The surface at stake is one face of a small domain, where the end of an acidic helix meets several loops and the edges of strands. The target is an RNA-binding S4 domain-containing protein from Actinomycetes, and the binder is a nanobody. All structures and outcomes below come from computation, not from experiments.

Target sequence: MYDVTIRDDSIRLGQFLKLANLIESGAEAKEVIADGLVTVNGEVEIRRGRQLTLGDVVEVGGMSVRVAREEV

The helix brings E28, E31, V32 and D35 to this face. The loops supply L22, G36, L37, G42, E43, V44, G61 and G62, and the strands add Y2, T39, V60 and M63. The surface therefore offers three things: negative charge, a greasy patch around V32, L37, V60 and M63, and glycine-rich loops with exposed backbone.

Starting binder sequence: QVQLQESGGGLVQPGGSLRLSCAASGRTISDMHGSWFRQAPGKEREFVATAAARRGWKFYADSVQGRFTVSRDNAKNTVYLQMNSLKPEDTAVYYCAIREPPEGRRTYEYWGQGTQVTVSS

A model of the two together, with the target as the first chain:
């Protein structure tokens, strides 16, 4: 598991997957999320607009990444 | 429900190849995601690869990218893991996991019993 940093205090799930290079496009993110390939903190999430906050753990197809923040 | 039988493990020299199979029974798994995980002695179970149910999506752990290929054959109700260029670090028990499509926010996973892969000179 590794960290992916975000600029703000939160990020939408679909944007996070693209930021983390776990998907190639926004259309792909929507399909991957709807198909149940994504969990947040161990629970399947089907809403691409789900707000993620620092420390959330996102799993895509079994690969886990953690939402982190760059120090200010 | 779904029962999973892994096979294809064994002892192989470094640089060798093995092909793991995960044959499912009980239900058709064509609409389910097929994944491989592994666990070496004294280590936590780690993700290896996933073959998604649709669109041909495949996901790989960085440690196996370019060496392993996950695939599926829906006619045989089976998920495969082709392992090439094997290293001693790949020695582990390999587990197949199958995840149902979600019903709302719920999903259910099925796990096999594992197959041993040993990479040793």
């Amino acid at each position: 598991m590794y960290d992916v940093t975000i600029r703000d205090d939160s990020i939408r799930l679909g944007q996070f997957l693209k930021l983390a290079n776990l998907i190639e496009s926004g259309a792909e993110a929507k399909e991957v999320i709807a198909d149940g390939l994504v969990t947040v903190n161990g629970e399947v999430e089907i809403r691409r607009g789900r707000q993620l906050t620092l420390g959330d753990v996102v799993e895509v197809g079994g690969m886990s990444v953690r939402v982190a923040r760059e120090e200010v | 429900q779904v029962q999973l039988q892994e096979s294809g493990g064994g002892l192989v020299q470094p640089g060798g190849s093995l092909r793991l199979s995960c044959a499912a029974s009980g239900r058709t798994i064509s609409d389910m995601h097929g994944s491989w995980f592994r666990q070496a002695p004294g280590k936590e179970r780690e993700f290896v690869a996933t073959a998604a149910a649709r669109r041909g999506w495949k996901f790989y752990a960085d440690s196996v990218q370019g060496r392993f290929t996950v695939s599926r054959d829906n006619a045989k109700n089976t998920v495969y893991l082709q392992m090439n260029s094997l290293k001693p670090e790949d020695t582990a028990v390999y587990y197949c996991a199958i995840r149902e499509p979600p019903e709302g926010r719920r999903t259910y996973e099925y796990w096999g019993q594992g197959t041993q892969v040993t990479v040793s000179s």

Numbering runs sequentially along each chain, not by an antibody scheme. The model cannot place this starting binder reliably, so its contacts are unknown. Each variant below changes the parent sequence, meaning the best design so far.

Variant 1: positions 102 and 105

In CDR3 of the binder, P changes to I at position 102 and R to D at position 105. The old residues' contacts are unresolved. Does swapping a proline for a greasy side chain, and a positive charge for a negative one, help?

Prediction: the pair is computed to be unfavorable, and the parent sequence stays as it was. The new residues have no reliable placement either, so the contacts cannot explain the result. One possible reason is that a negative charge at 105 suits a partly acidic surface poorly.

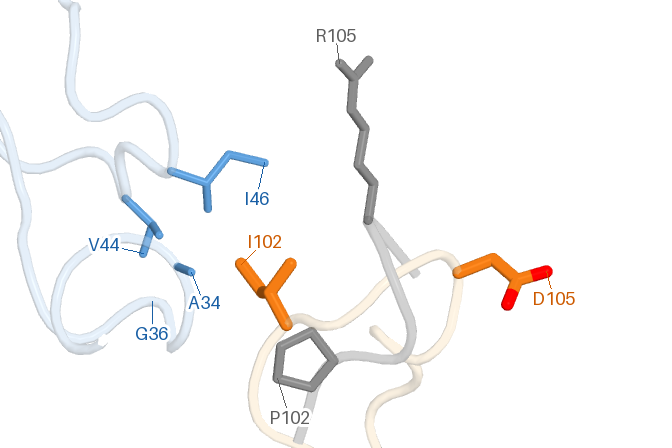
P to I at position 102 and R to D at position 105, with the old side chains in gray, the new in orange and target residues A34, G36, V44 and I46 in blue; the old binder is laid onto the new pose. In every panel, a dashed line is a polar contact in that particular model; the text goes by what most predictions agree on, which may be fewer bonds.

Variant 2: positions 54 and 59

Both changes are in CDR2: R to N at position 54 and F to D at position 59. What R54 and F59 touch in the parent sequence is still unresolved. What happens when a positive charge and an aromatic ring both go?

Prediction: affinity falls, and the parent sequence is kept. No dependable contacts appear for N54 or D59. The loss of a positive charge and the gain of a negative one may both count against binding to an acidic face, but the two changes cannot be separated.

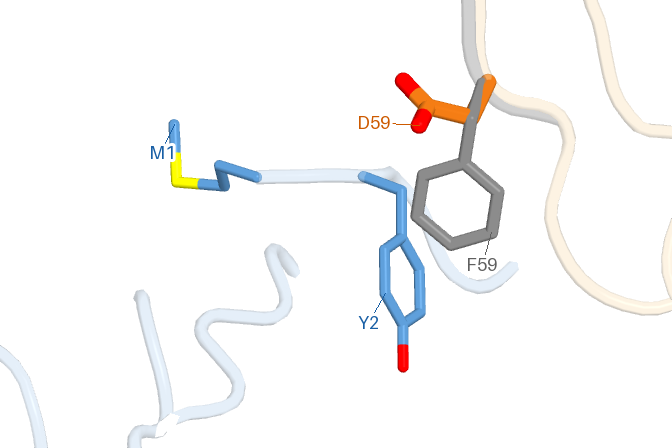
F to D at position 59, near target residues M1 and Y2, with the old binder laid onto the new pose.

Variant 3: positions 103 and 105

Two charged CDR3 residues become serine: E to S at position 103 and R to S at position 105. Neither old residue has a resolved contact. Does the loop need these charges?

Prediction: the pair is computed to be neutral, so the parent sequence does not change. The contacts remain unresolved. One negative and one positive charge leave together, so the net charge is unchanged, which may be why little happens.

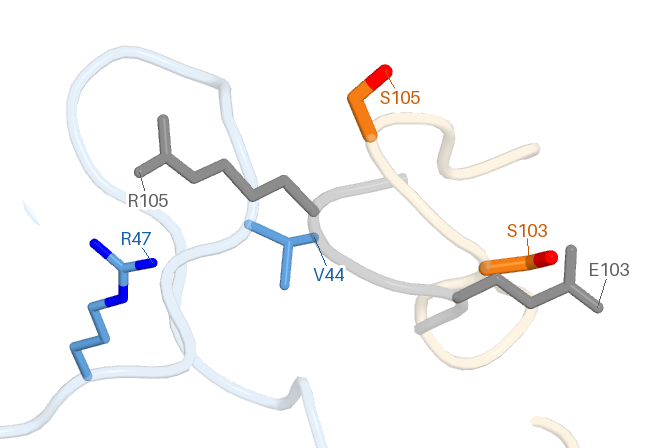
R to S at position 105 and E to S at position 103, near target residues V44 and R47.

Variant 4: positions 57, 101 and 103

Here W changes to Y at position 57 in CDR2, while in CDR3 P changes to I at position 101 and E to S at position 103. The contacts of all three old residues are unresolved. Is this combination an improvement?

Prediction: it is computed to be favorable, and all three changes carry forward into the parent sequence. The binder's contacts can now be read. Y57 lies against E28, E31 and V32 of the target and hydrogen-bonds to E31, I101 rests on D35, and S103 has no lasting contact. Tyrosine probably suits the helix because it offers both a ring and a polar hydroxyl, though the gain belongs to the trio and not to any one change.

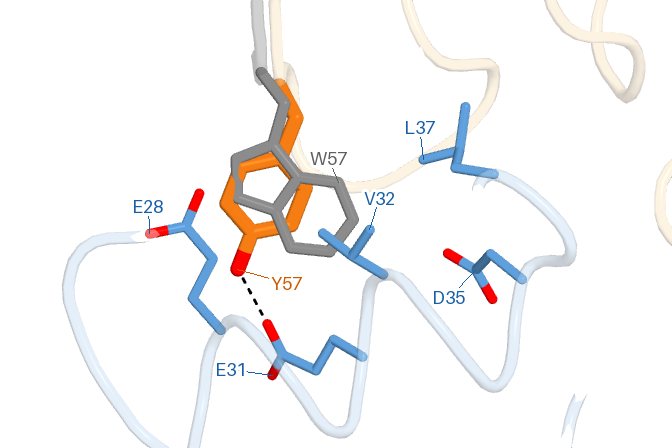
W to Y at position 57, near target residues E28, E31, V32, D35 and L37.

Variant 5: positions 33, 52 and 99

One change falls in each CDR: H to L at position 33, A to G at position 52 and R to L at position 99. In the parent sequence, the H33 side chain hydrogen-bonds to the backbone of target D35 and rests on L37. A52 also touches L37, and the R99 side chain bonds to the backbone of G36. Can greasier or smaller residues take over?

Prediction: affinity drops sharply, and the parent sequence stands. The model no longer finds a trustworthy pose. Leucine cannot make the side-chain hydrogen bonds that histidine and arginine make, which likely contributes, but the share of each change is unknown.

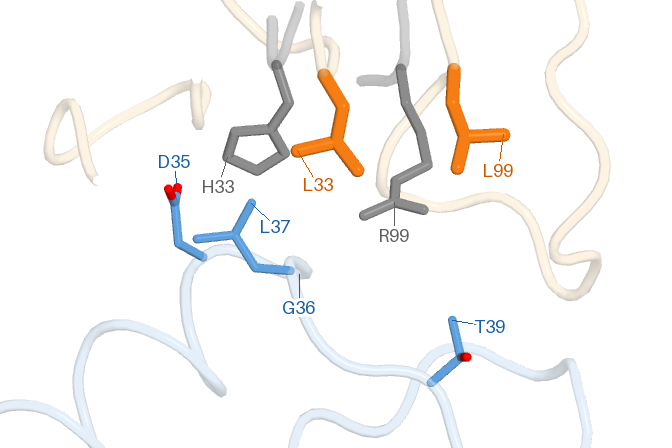
H to L at position 33 and R to L at position 99, near target residues D35, G36, L37 and T39.

Variant 6: positions 50, 54 and 101

T changes to N at position 50, R to D at position 54 and I to R at position 101. T50 sits against target G61, its side chain bonded to that residue's backbone. R54 forms a salt bridge with D35, and I101 lies on the same D35. Can the positive charge be moved from CDR2 to CDR3?

Prediction: the combination is computed to be strongly unfavorable, so the parent sequence is retained. No reliable contacts remain for the three new residues. A likely factor is D54, which would put a negative charge where arginine had been paired with an aspartate.

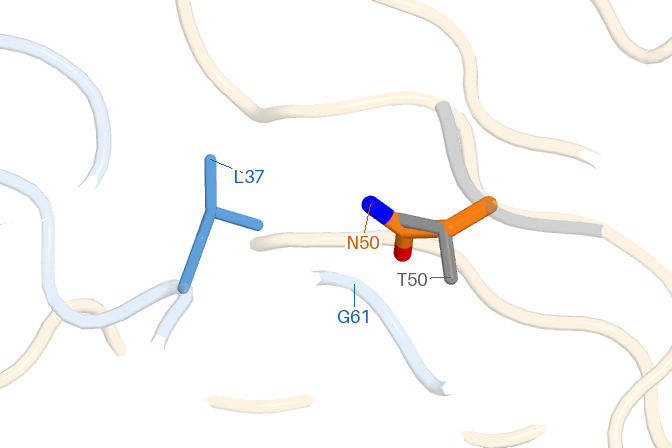
T to N at position 50, near target residues L37 and G61, with the variant laid onto the earlier design's pose.

Variant 7: positions 31, 33 and 57

D changes to T at position 31 and H to F at position 33, both in CDR1, and Y to R at position 57 in CDR2. D31 has no lasting contact. H33 bonds to the backbone of target D35 and touches L37, while Y57 covers E28, E31 and V32 and bonds to E31. Is arginine a better match for two glutamates?

Prediction: predicted affinity falls by a wide margin, and the parent sequence is unchanged. The pose is no longer dependable. Phenylalanine keeps an aromatic ring at 33 but cannot hydrogen-bond through its side chain, a plausible part of the loss. The contribution of R57 cannot be isolated here.

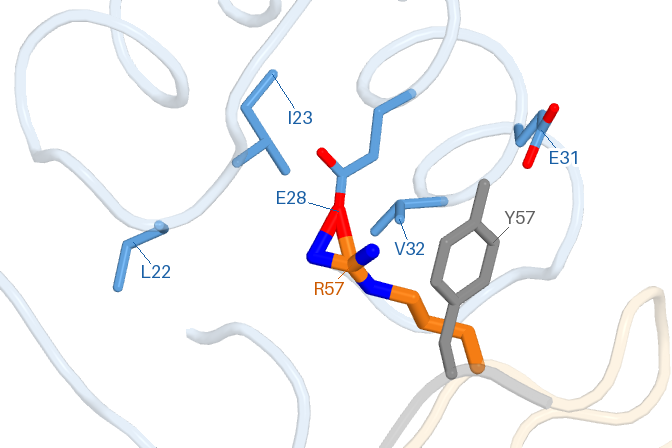
Y to R at position 57, near target residues L22, I23, E28, E31 and V32.

Variant 8: position 58

A single change in CDR2 turns K into T at position 58. K58 lies between two residues that touch the target, yet has no lasting contact of its own. Does its positive charge matter?

Prediction: the change is computed to be neutral, and K58 stays in the parent sequence. T58 has no steady contact either, which fits a position that contributes little directly.

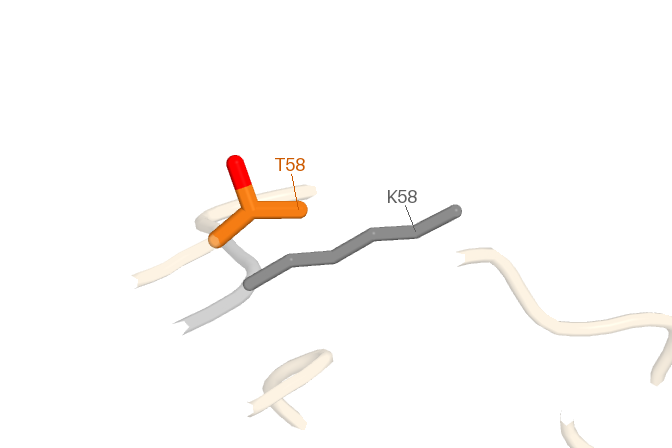
K to T at position 58, where no target residue is close enough to be drawn.

Variant 9: positions 57, 59 and 99

Y changes to N at position 57, F to N at position 59 and R to S at position 99. Y57 covers E28, E31 and V32 of the target and bonds to E31. F59 fills the greasy patch of V32, L37, V60, G61 and M63, and the R99 side chain bonds to the backbone of G36. Can small polar residues hold these places?

Prediction: affinity collapses, and the parent sequence is kept. None of the three new residues has a reliable placement. Asparagine has no aromatic ring and is a poor partner for a greasy patch, so lost packing is a reasonable explanation for the group's result.

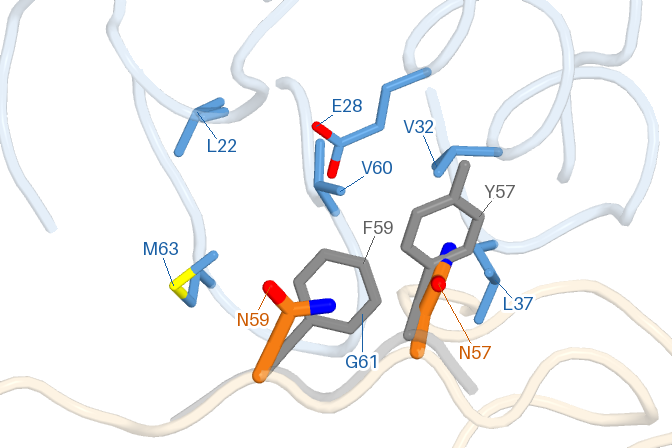
F to N at position 59 and Y to N at position 57, near target residues L22, E28, V32, L37, V60, G61 and M63, with the variant laid onto the earlier design's pose.

Variant 10: position 105

R changes to S at position 105 in CDR3, this time alone. R105 makes no steady contact with the target. Is its charge of any use?

Prediction: predicted affinity holds about level, so the parent sequence keeps R105. S105 makes no lasting contact either. The side chain appears to be dispensable in this setting.

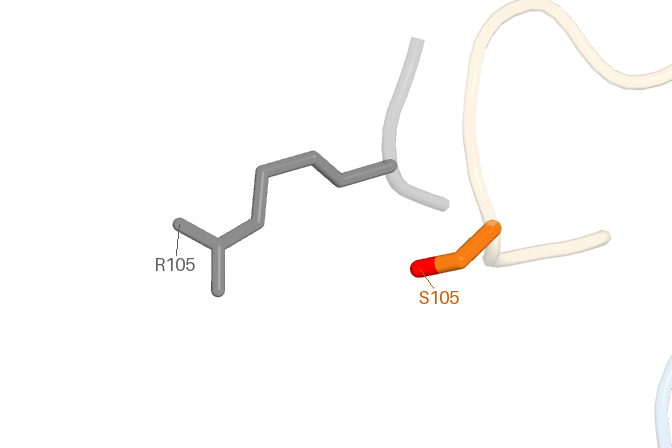
R to S at position 105, where no target residue is close enough to be drawn, with the old binder laid onto the new pose.

Variant 11: positions 32 and 109

M changes to Y at position 32 in CDR1, and E to D at position 109 in CDR3. Neither M32 nor E109 has a steady contact with the target. Can changes away from the contacts matter?

Prediction: the pair is computed to be favorable, and both changes join the parent sequence. Y32 and D109 still make no steady contact, so the interface does not explain the gain. An effect on the binder's own loops is possible, but nothing here shows it.

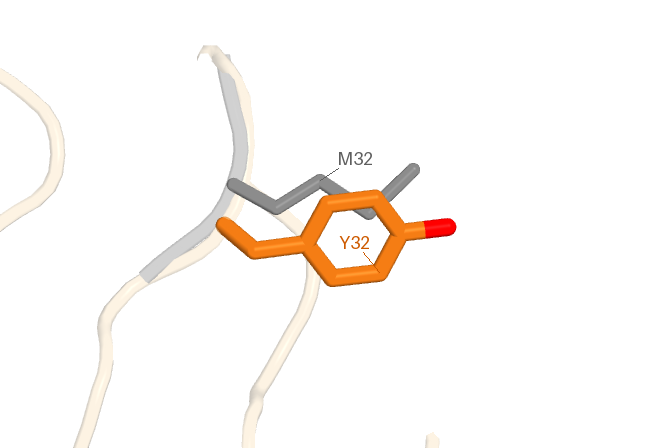
M to Y at position 32, where no target residue is close enough to be drawn.

Variant 12: position 106

R changes to G at position 106 in CDR3. R106 forms a salt bridge with target E43. What does the loop lose, or gain, without that side chain?

Prediction: the change is computed to be neutral, and the parent sequence retains R106. The salt bridge goes, while the backbone of G106 bonds to the backbone of G42. The new bond may roughly offset the lost charge pair.

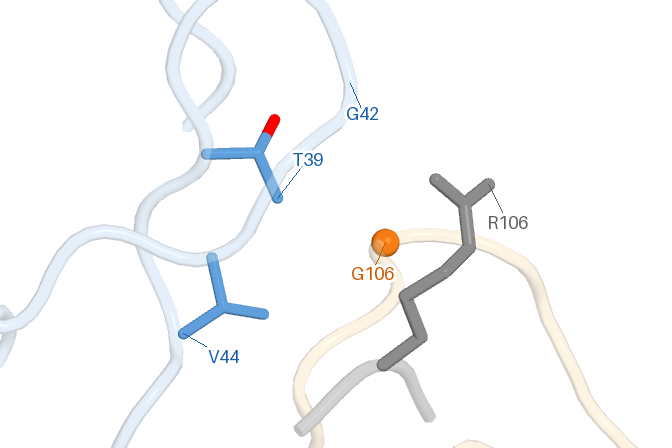
R to G at position 106, near target residues T39, G42 and V44, with the old binder laid onto the new pose.

Variant 13: positions 35 and 104

S changes to D at position 35 in CDR1, and G to T at position 104 in CDR3. S35 makes only marginal contact with target G61, and G104 has no steady contact. Is there room for more side chain?

Prediction: affinity falls steeply, and the parent sequence remains. The pose becomes unreliable. Both new residues are larger and D35 of the binder adds charge, so crowding or a buried charge may be involved, but the old contacts are too slight to settle it.

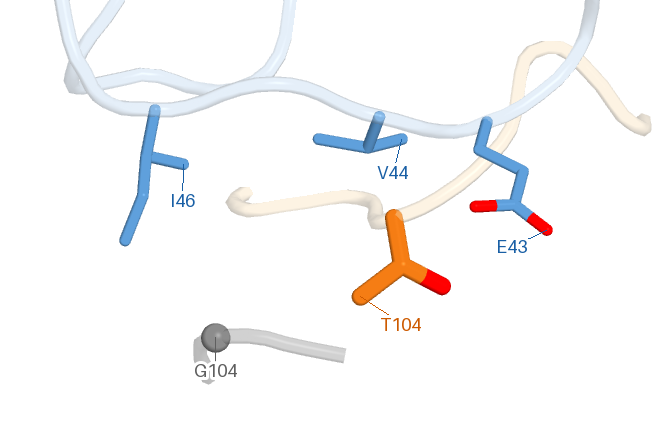
G to T at position 104, near target residues E43, V44 and I46, with the variant laid onto the earlier design's pose.

Variant 14: positions 102 and 105

P changes to R at position 102 and R to S at position 105. P102 lies against G36 and V44 of the target, and R105 only grazes V44. Is it worth giving up the proline's contact?

Prediction: the pair is computed to be favorable, and both changes are carried forward. R102 has no steady contact, and S105 only brushes G42 and V44. Elsewhere in CDR3, the backbone of G104 now bonds to the backbone of V44, and R106 forms a salt bridge with target E59. Replacing the rigid proline may let the loop settle differently, though the two changes are not separated here.

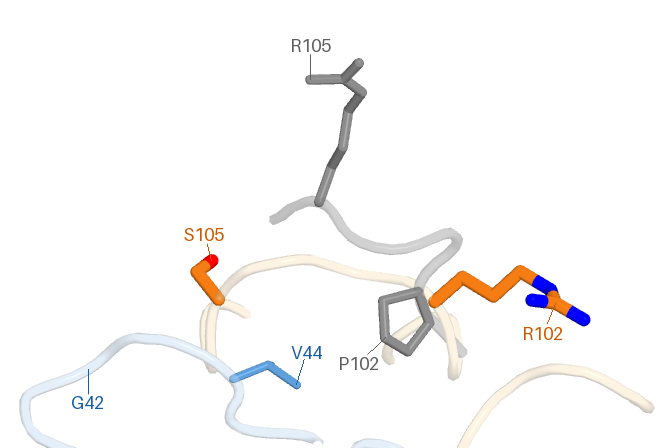
R to S at position 105 and P to R at position 102, near target residues G42 and V44, with the old binder laid onto the new pose.

Variant 15: position 106

R changes to G at position 106, in a parent sequence whose CDR3 now differs from that of variant 12. R106 touches T39, G42 and E59 and forms a salt bridge with E59. Does the altered loop change the answer?

Prediction: predicted affinity rises, and G106 enters the parent sequence. The arginine's contacts are replaced by a bond between the backbones of G106 and G42. Glycine's small size may let the loop sit close to the target, and in this context that seems to outweigh the salt bridge.

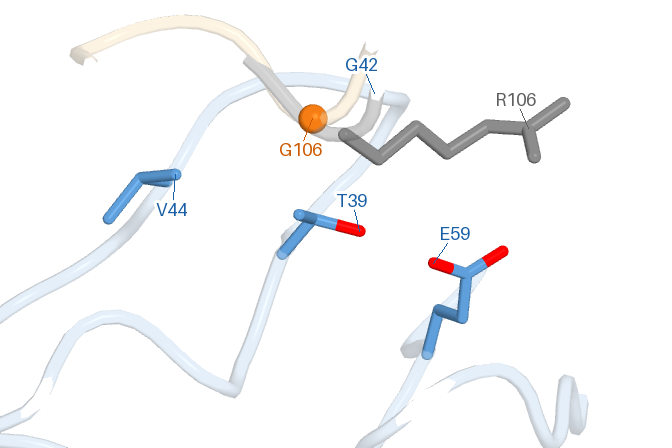
R to G at position 106, near target residues T39, G42, V44 and E59.

Variant 16: positions 99, 104 and 108

All three changes are in CDR3: R to H at position 99, G to Q at position 104 and Y to D at position 108. The R99 side chain bonds to the backbone of target G36, the G104 backbone bonds to that of V44, and Y108 lightly touches G61. Can the loop absorb them?

Prediction: the trio is computed to be highly unfavorable, and the parent sequence is untouched. H99 and D108 have no steady contact, and Q104 only skims V44. A52 also loses L37, R54 loses D35, and G106 loses its bond to G42. The bulkier glutamine may disturb the close backbone approach, but the damage is shared among three changes.

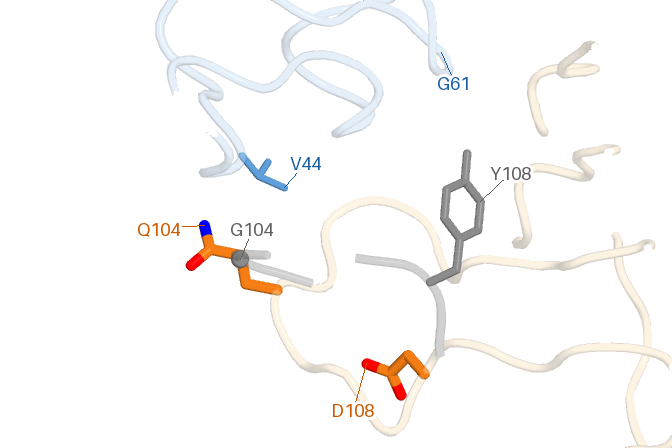
G to Q at position 104 and Y to D at position 108, near target residues V44 and G61.

Variant 17: positions 34 and 107

G changes to A at position 34 in CDR1, and T to S at position 107 in CDR3. Neither old residue has a steady contact. Do these small swaps register?

Prediction: affinity is essentially unchanged, and the parent sequence stays the same. A34 and S107 make no lasting contact with the target. Both changes are modest in size and lie off the contact surface, which fits the result.

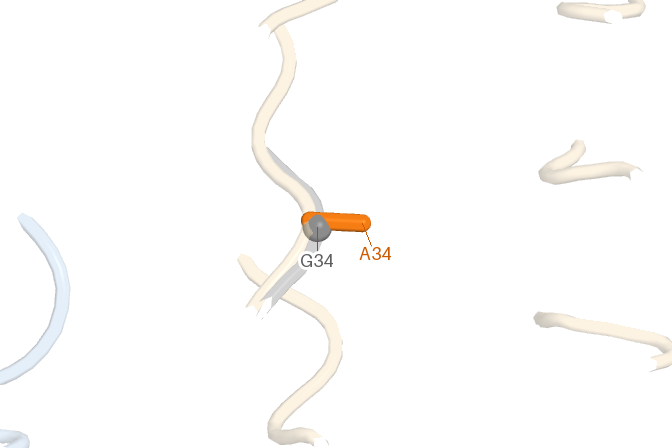
G to A at position 34, where no target residue is close enough to be drawn.

Variant 18: positions 57 and 106

Y changes to R at position 57, and G to R at position 106. Y57 covers E28, E31 and V32 and bonds to E31, while the G106 backbone bonds to that of G42. Do two positive charges facing an acidic surface pay off?

Prediction: the pair is computed to be very unfavorable, and the parent sequence holds. Both arginines do find partners: R57 forms a salt bridge with E28, and R106 forms one with E59 and touches T39. However, the contacts of residue 57 with E31 and V32 disappear, as does R54's contact with D35. The new charge pairs probably do not repay the lost packing and backbone bond.

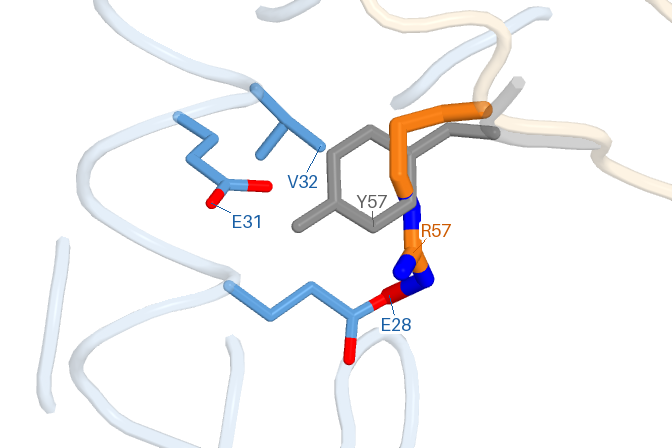
Y to R at position 57, near target residues E28, E31 and V32.

The best design overall

The parent sequence after variant 15 is the best design, and its predicted affinity is far above that of the starting binder. The modelled interface is only moderately confident.

Final binder sequence: QVQLQESGGGLVQPGGSLRLSCAASGRTISDYHGSWFRQAPGKEREFVATAAARRGYKFYADSVQGRFTVSRDNAKNTVYLQMNSLKPEDTAVYYCAIREIRSGSGTYDYWGQGTQVTVSS

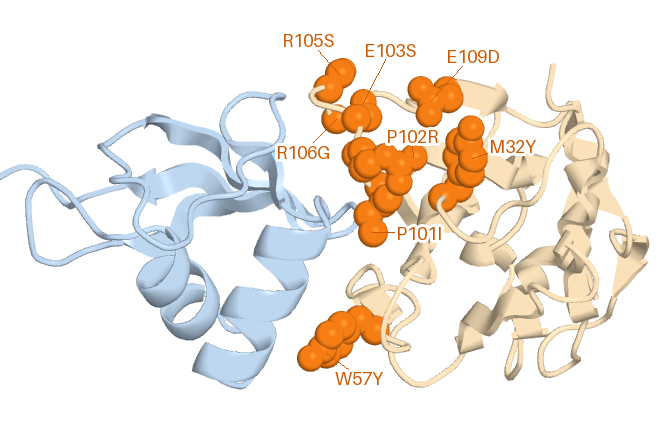
The whole final complex, with the target in pale blue, the binder in pale orange and the side chains that differ from the start as orange spheres.

What this target wants from a binder

The predictions favor an aromatic residue at each of two CDR2 positions. Y57 covers E28, E31 and V32, and both asparagine and arginine appear there only in losing combinations. F59 fills the greasy patch, and aspartate and asparagine there also belong to losing groups.

Around the acidic helix end, positive charge is useful in the right place. R54 touches D35, and groups that replace it with asparagine or aspartate do worse. R55 pairs with E31 and D35 but is never varied. The Y57 results caution against trading aromatic packing for charge alone.

Several side chains reach the target's exposed backbone: H33 at D35, T50 at G61 and R99 at G36. Every replacement tried at these positions loses, always in company, so keeping side chains that can hydrogen-bond is the safer choice. A52 and I101 add small greasy contacts with L37 and D35, and F47, also untested, covers G61, G62 and M63.

In CDR3, glycine at 104 and 106 lets the backbone bond to V44 and G42. Larger residues at 104 occur only in losing groups. At 106, glycine alone is neutral in one context and favorable in another. Positions 34, 58 and 107 tolerate the small changes tried, and serine at 105 is neutral on its own. The gain that came with Y32 and D109 remains unexplained.

What to avoid, on these predictions, is negative charge facing the acidic helix, small polar residues over the greasy patch, and bulk where the CDR3 backbone meets the target's loops.